Substitutions in a nanobody designed against Stage III sporulation protein D

The target is Stage III sporulation protein D from an Acholeplasmataceae bacterium.

Target sequence: MDYDIRLRVLKAAEIFLSDKSTVRGVAKQVDCSKSTVHKDLTERLPLLNQNLFLEVRNLLEYNKSIRHIRGGEATRRKFIRERQEKAE

Starting nanobody, numbered sequentially along the chain: QVQLQESGGGLVQAGGSLRLSCTASGRTSGTLGMGWFRQAPGKEREFVATVRQINGITDYADSVKGRFTISRDNAKNTVYLQMNSLKPEDTAVYYCAAINLLSPLGGDYEVYWGQGTQVTVSS

Modelled complex:
Amino acid sequence: MDYDIRLRVLKAAEIFLSDKSTVRGVAKQVDCSKSTVHKDLTERLPLLNQNLFLEVRNLLEYNKSIRHIRGGEATRRKFIRERQEKAE
Amino acid sequence: QVQLQESGGGLVQAGGSLRLSCTASGRTSGTLGMGWFRQAPGKEREFVATVRQINGITDYADSVKGRFTISRDNAKNTVYLQMNSLKPEDTAVYYCAAINLLSPLGGDYEVYWGQGTQVTVSS
């Protein structure tokens, strides 16, 4: 992996774990596309630092969960679980 | 799995305050964040506040900003919602939510819900 790419990937992770917390916000700060930042954090970062990747992955999952819960996905998942619990 | 126990609901006059608590027990090691949602009769459940595990960053619905404060005691696995300047439109069942990793390696999440606590704000 090229040195310039390694620096970009590690910087993107640092920014993402700070108070920016979104791929879009990181992309604006590092002047890269959202898709580039997402690839940096999900595909390139594990090759550089697995522990840091796990922190980034956890934050990505948290952000996804909040979007779904606020958008009604949590209501749908609650119905699925309630049916499964009844079937037992 | 994770069990959530809410407390602190009740009846209060407009302008008053309440403090909700939610304690998580069971498998809590994979917690990504905790928060509060509410549901008024005939309405869909709506977001109120969250606190994420990473850096303790909080977020609030616009309707409660400046009036509600979420906080967390990691040692007690407890999240609090301090509700000040309560209005009749805050009347709802308040649900605690915990967001946990489904698996340490799987990269997905699971949401656990409490049973809810009734908050009633009289005019």

All structures here are computed, so every effect on binding is a prediction, not a measurement.

Round 1 makes the substitution T50S in CDR2 of the binder, where T50 hydrogen-bonds to target Y62 and rests against target I66. Predicted binding is about the same, and the starting design stays. Serine keeps the hydrogen bond but loses I66, while binder F37 picks up target R70. The threonine methyl group appears to add little here.

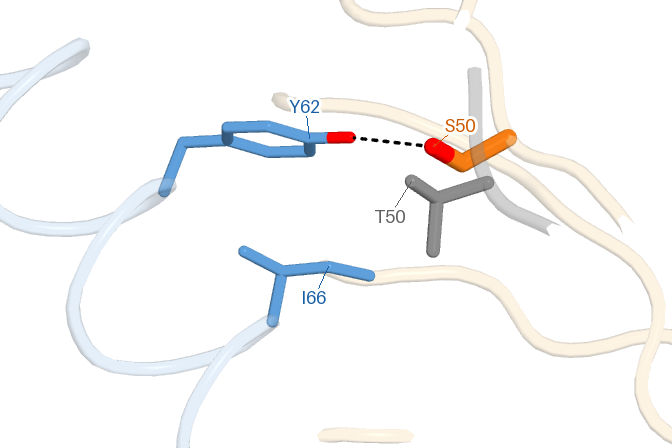
Binder T50S with target Y62 and I66, showing the old side chain in gray, the new one in orange and target residues in blue. The close-ups each come from a single predicted structure, whose polar contacts are dashed; the text counts only contacts that most of the models share.

Round 2 tests R52A in CDR2. R52 hydrogen-bonds to the backbone of target S18 and lies against target L59 and Y62. The result is a predicted gain, and R52A is carried forward. In a shifted pose, A52 touches target Y62 and bonds to it through its own backbone. Binder I54 reaches target E55 and binder N55 reaches target S21 and L59, although binder I57 and I99 lose contacts. Removing the long side chain probably lets the loop settle more favorably.

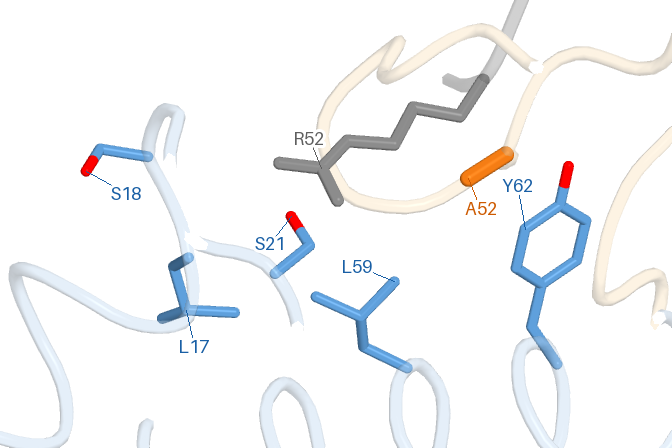
Binder R52A with target L17, S18, S21, L59 and Y62.

Round 3 introduces T50Q+L105P+G107N. T50 contacts target Y62 and I66, while in CDR3 the backbones of L105 and G107 hydrogen-bond to target R57 and E61, respectively. The combination gives a predicted loss. The pose moves, Q50 bonds to target R70 instead of Y62, P105 has no lasting contact, and N107 meets target R57 and E61. Losing the Y62 bond or constraining the loop with proline could be responsible, but the effects cannot be separated.

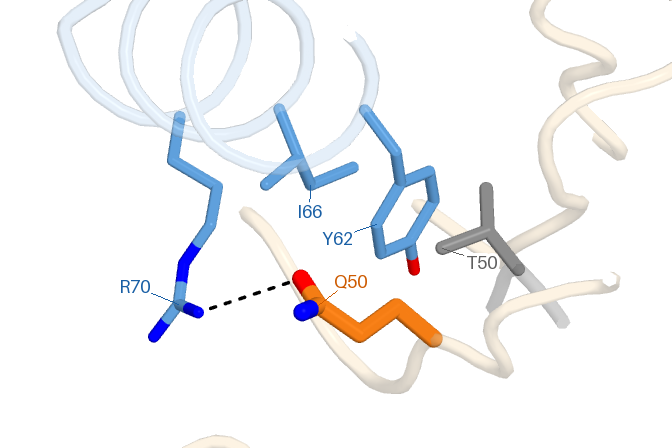
Binder T50Q with target Y62, I66 and R70.

In round 4, L105D replaces the leucine whose backbone bonds to target R57. The prediction is essentially unchanged, and leucine stays. D105 makes the same bond, suggesting that this contact depends on the main chain and takes little from an added negative charge.

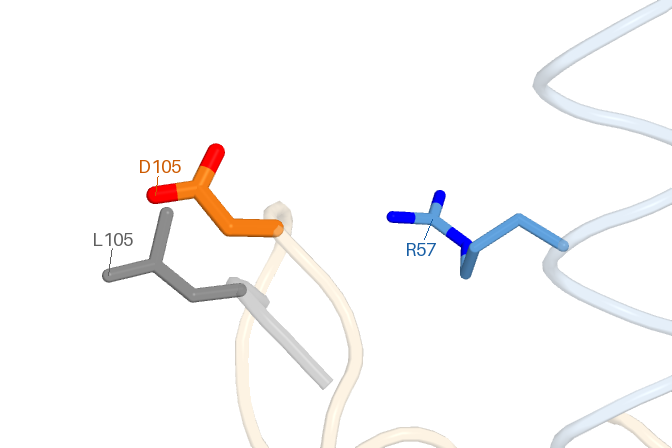
Binder L105D beside target R57.

Round 5 applies T50H+G107K to the threonine contacting target Y62 and I66 and the glycine bonded to target E61. A large predicted loss follows. H50 retains both partners, but K107 touches target E61 without the backbone bond. Binder A52 also loses its bond to target Y62, and binder N55 leaves target S21 and L59. Added bulk at one or both sites may disturb the CDR2 arrangement gained in round 2.

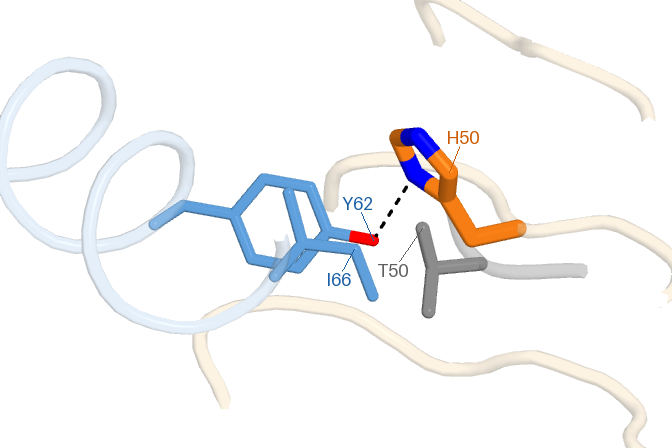
Binder T50H with target Y62 and I66.

Round 6 combines T50R+I54V+G107I. Beforehand, T50 contacts target Y62 and I66, I54 lies against target E55 and L59, and G107 bonds to target E61. The variant shows a predicted loss. As the pose shifts, R50 keeps only target I66, V54 trades target L59 for N58, and I107 just grazes target E61. The bonds from binder A52 to target Y62 and binder N55 to target S21 again disappear. Crowding at position 50 is plausible, although each larger residue there has come with a change at 107.

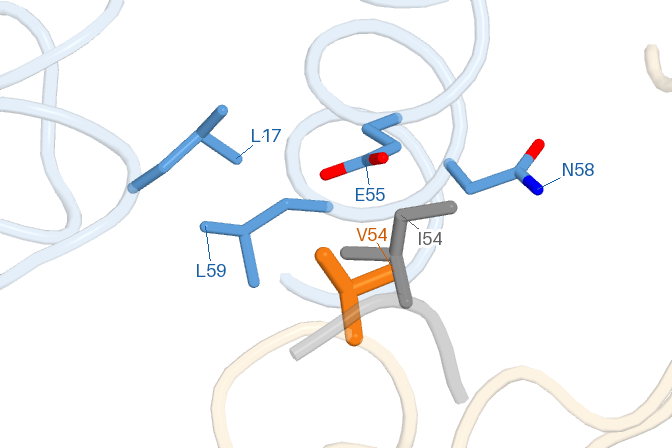
Binder I54V with target L17, E55, N58 and L59.

Round 7 makes L32I+L101W. L32 in CDR1 sits against target N58, E61 and Y62, and L101 in CDR3 touches target E61. The pair brings a predicted gain and becomes part of the best design so far. I32 keeps the same partners, while W101 spans target R57, N58 and E61. The pose adjusts, adding a backbone bond from binder T31 to target N58 but dropping the hydrogen bonds of binder A52 and Y109. The broad indole ring plausibly covers more of the target helix, though neither substitution is tested alone.

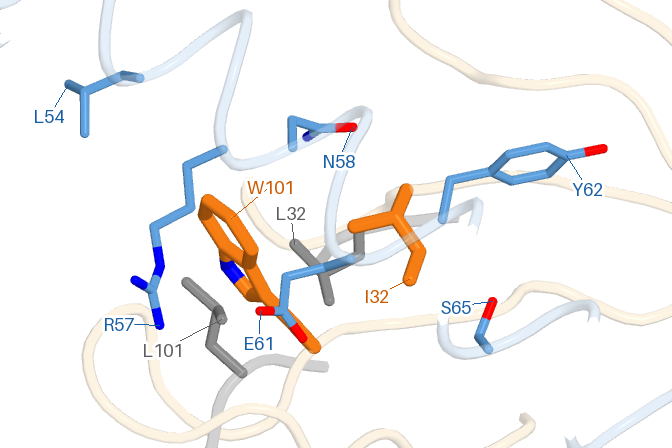
Binder L32I+L101W with target L54, R57, N58, E61, Y62 and S65.

Round 8 tries I32L+A52R+S103G, restoring two starting residues and altering CDR3. I32 contacts target N58, E61 and Y62, A52 touches target Y62, and S103 only brushes target R57. The predicted loss is large, and the binder cannot be placed reliably. The return of arginine may undo the benefit of round 2, and glycine may loosen the loop, but there are no dependable contacts to confirm either idea.

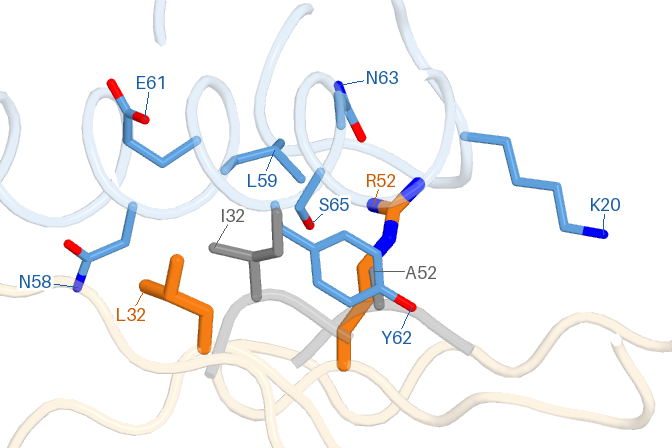
Binder I32L+A52R with target K20, N58, L59, E61, Y62, N63 and S65.

Round 9 introduces T31I+G33L+D59N. In CDR1, the T31 backbone bonds to target N58, and G33 lightly touches target Y62. D59 in CDR2 forms a salt bridge with target K20, bonds to target Y62 and contacts target I66. This set produces a large predicted loss, with no trustworthy model of the complex. Asparagine cannot keep the salt bridge, and leucine may not fit beside target Y62, so either could contribute.

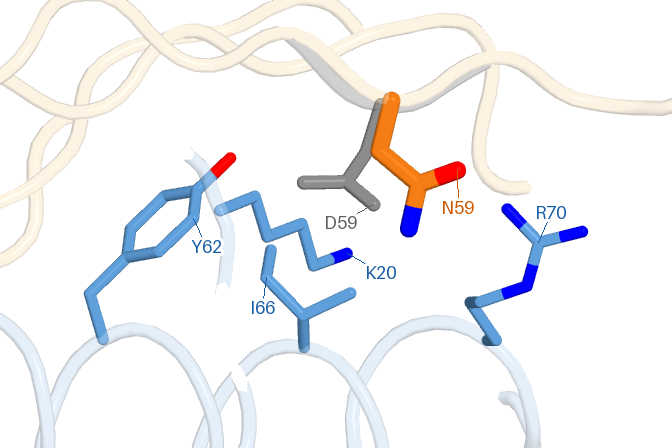
Binder D59N, overlaid on the earlier design's pose, with target K20, Y62, I66 and R70.

Round 10 tests T31S at the residue whose backbone bonds to target N58. Neither a gain nor a loss is predicted, so the substitution is not kept. S31 preserves the bond while a shift in pose exchanges some contacts elsewhere. A main-chain interaction presumably has little need of the methyl group.

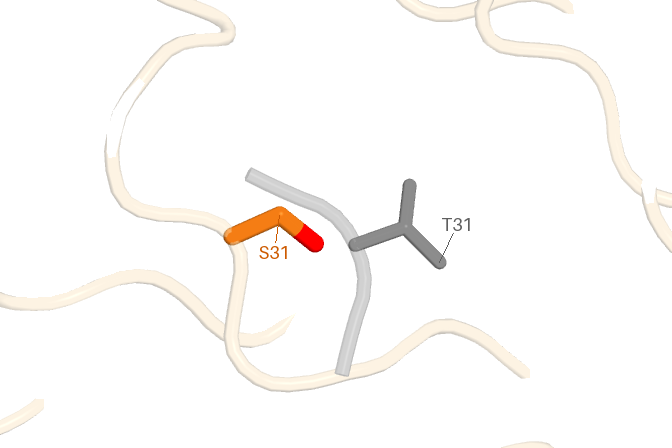
Binder T31S, with no target residue near enough to be drawn.

Round 11 makes G107S+E110K in CDR3. G107 now only skims target R57, E61 and K64, and E110 has no persistent partner. Predicted binding holds level, and the pair is set aside. S107 gains a backbone bond to target K64, while K110 remains unengaged. Both sites seem peripheral enough to accept these changes.

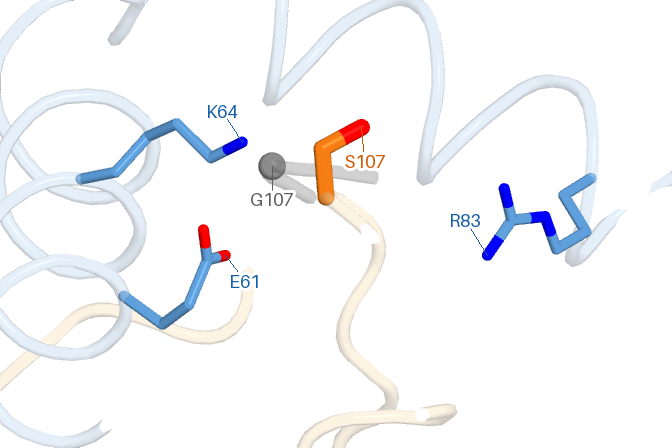
Binder G107S with target E61, K64 and R83.

In round 12, G33D+G107R replaces two glycines in marginal contact, the first with target Y62 and the second with target R57, E61 and K64. The outcome is a large predicted loss, and no reliable binding geometry emerges. As in round 9, position 33 may lack room for a side chain, but an arginine near the positively charged target R57 and K64 could also be costly.

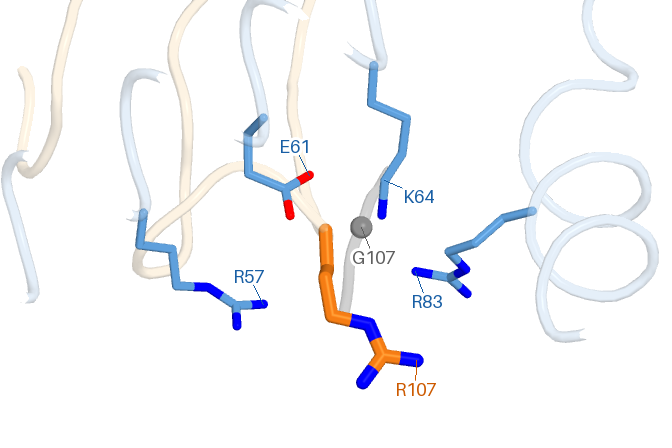
Binder G107R, overlaid on the earlier design's pose, with target R57, E61, K64 and R83.

Round 13 combines T31S+L102A+G107S. T31 bonds through its backbone to target N58, L102 in CDR3 has no stable target contact, and G107 skims target R57, E61 and K64. A predicted gain results, and all three are carried forward. S31 keeps its bond, A102 remains unengaged, and S107 makes only glancing contact, so these contacts do not explain the gain. The pose does shift, with binder Y109 meeting target E61 and regaining its bond to target H68 as some other contacts lapse. An indirect effect on loop shape is possible.

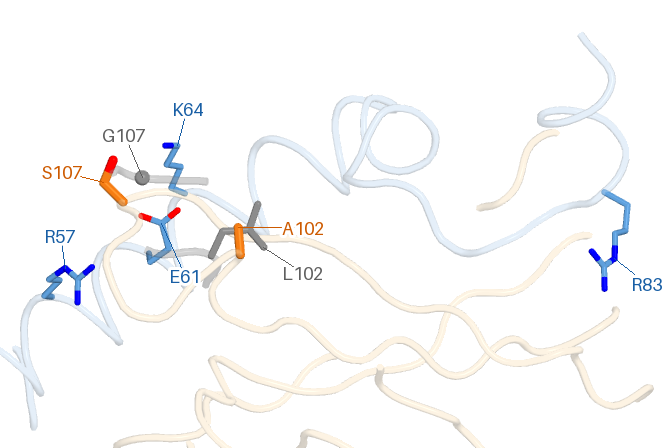
Binder L102A+G107S with target R57, E61, K64 and R83.

Round 14 tests I32R, where isoleucine lies against target E61 and Y62. This single substitution causes a large predicted loss. R32 adds a salt bridge to target E61 and hydrogen bonds to the E61 backbone and target S65. However, binder T50 no longer presses against target Y62, binder D59 loses its bond to that tyrosine, and binder Y109 leaves target E61. The new polar contacts probably fail to repay the cost of fitting a long, charged side chain into this site.

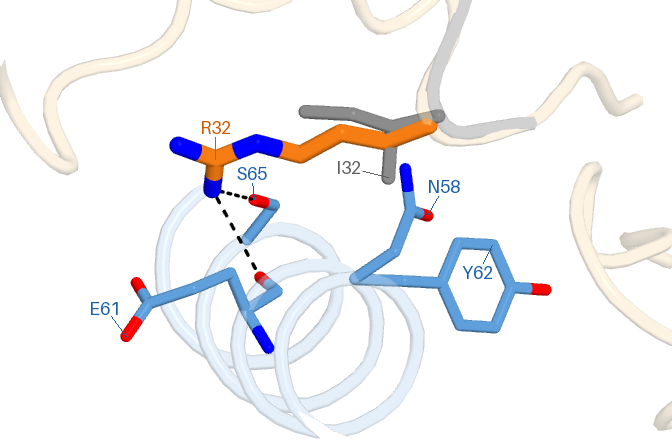
Binder I32R, with the old binder overlaid on the new pose, beside target N58, E61, Y62 and S65.

Round 15 applies T50Y+I99M+Y109Q. T50 engages target Y62 and I66; in CDR3, I99 contacts target S65 and I69, and Y109 lies along target E61, K64, S65 and H68. The prediction is a large loss, without a dependable pose. Tyrosine may overfill position 50 and glutamine lacks the broad ring of Y109, but no single substitution can be blamed.

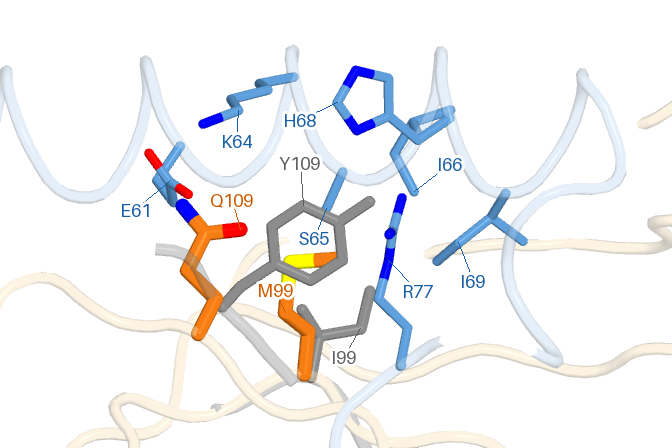
Binder I99M+Y109Q, overlaid on the earlier design's pose, with target E61, K64, S65, I66, H68, I69 and R77.

Round 16 makes S107G, returning glycine to a site that grazes target E61 and K64. Predicted binding is much the same, and serine stays. G107 only brushes target E61. The serine thus seems dispensable for the round 13 gain, and since T31S alone was neutral, L102A is the likelier contributor, perhaps in combination with it.

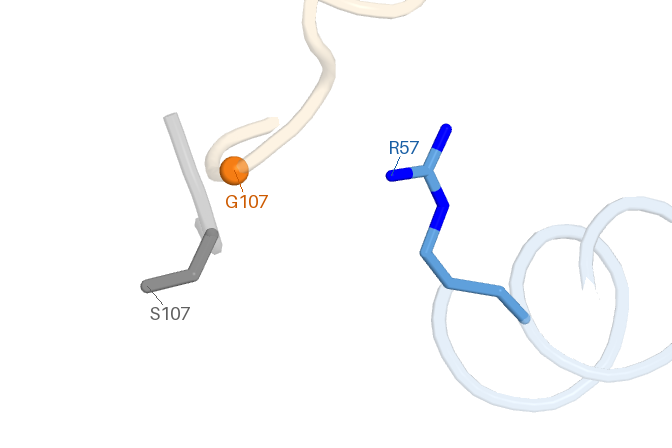
Binder S107G beside target R57.

The best design overall comes from round 13 and carries T31S+L32I+R52A+L101W+L102A+G107S. It shows a large predicted gain over the start, with moderate confidence in the modeled interface.

Final sequence: QVQLQESGGGLVQAGGSLRLSCTASGRTSGSIGMGWFRQAPGKEREFVATVAQINGITDYADSVKGRFTISRDNAKNTVYLQMNSLKPEDTAVYYCAAINWASPLGSDYEVYWGQGTQVTVSS

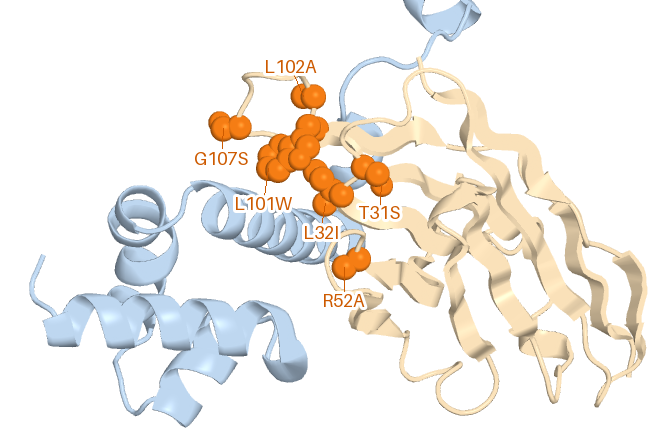
The whole final complex, with the target in pale blue, the binder in pale orange and side chains that differ from the start as orange spheres.

The predictions favor a binder that fits closely along the target's helical surface from E55 to R70, centered on Y62. Around that tyrosine, they favor an aliphatic residue at binder position 32, threonine or serine at 50 and alanine rather than arginine at 52, with G33 and D59 retained. Binder I54 contacts target E55 and N58, and binder N55 supplies hydrogen bonds to target L17 and S21. In CDR3, the favored design lays aromatic W101 over target R57, N58 and E61 and aromatic Y109 over target E61, K64, S65 and H68. The binder's hydrophobic I99, F37 and F47 cover target I69 and R70. Binder positions 31, 105 and 110 tolerate serine, aspartate and lysine, respectively, and 107 accepts glycine or serine.

The clearest thing to avoid is arginine at binder position 32 or 52, even where it offers extra polar contacts. Larger residues at 33, 50 and 107, and replacement of D59 or Y109, also accompany predicted losses, though only in combined substitutions. Overall, the predictions favor compact side chains around target Y62, flanked by broad aromatic ones.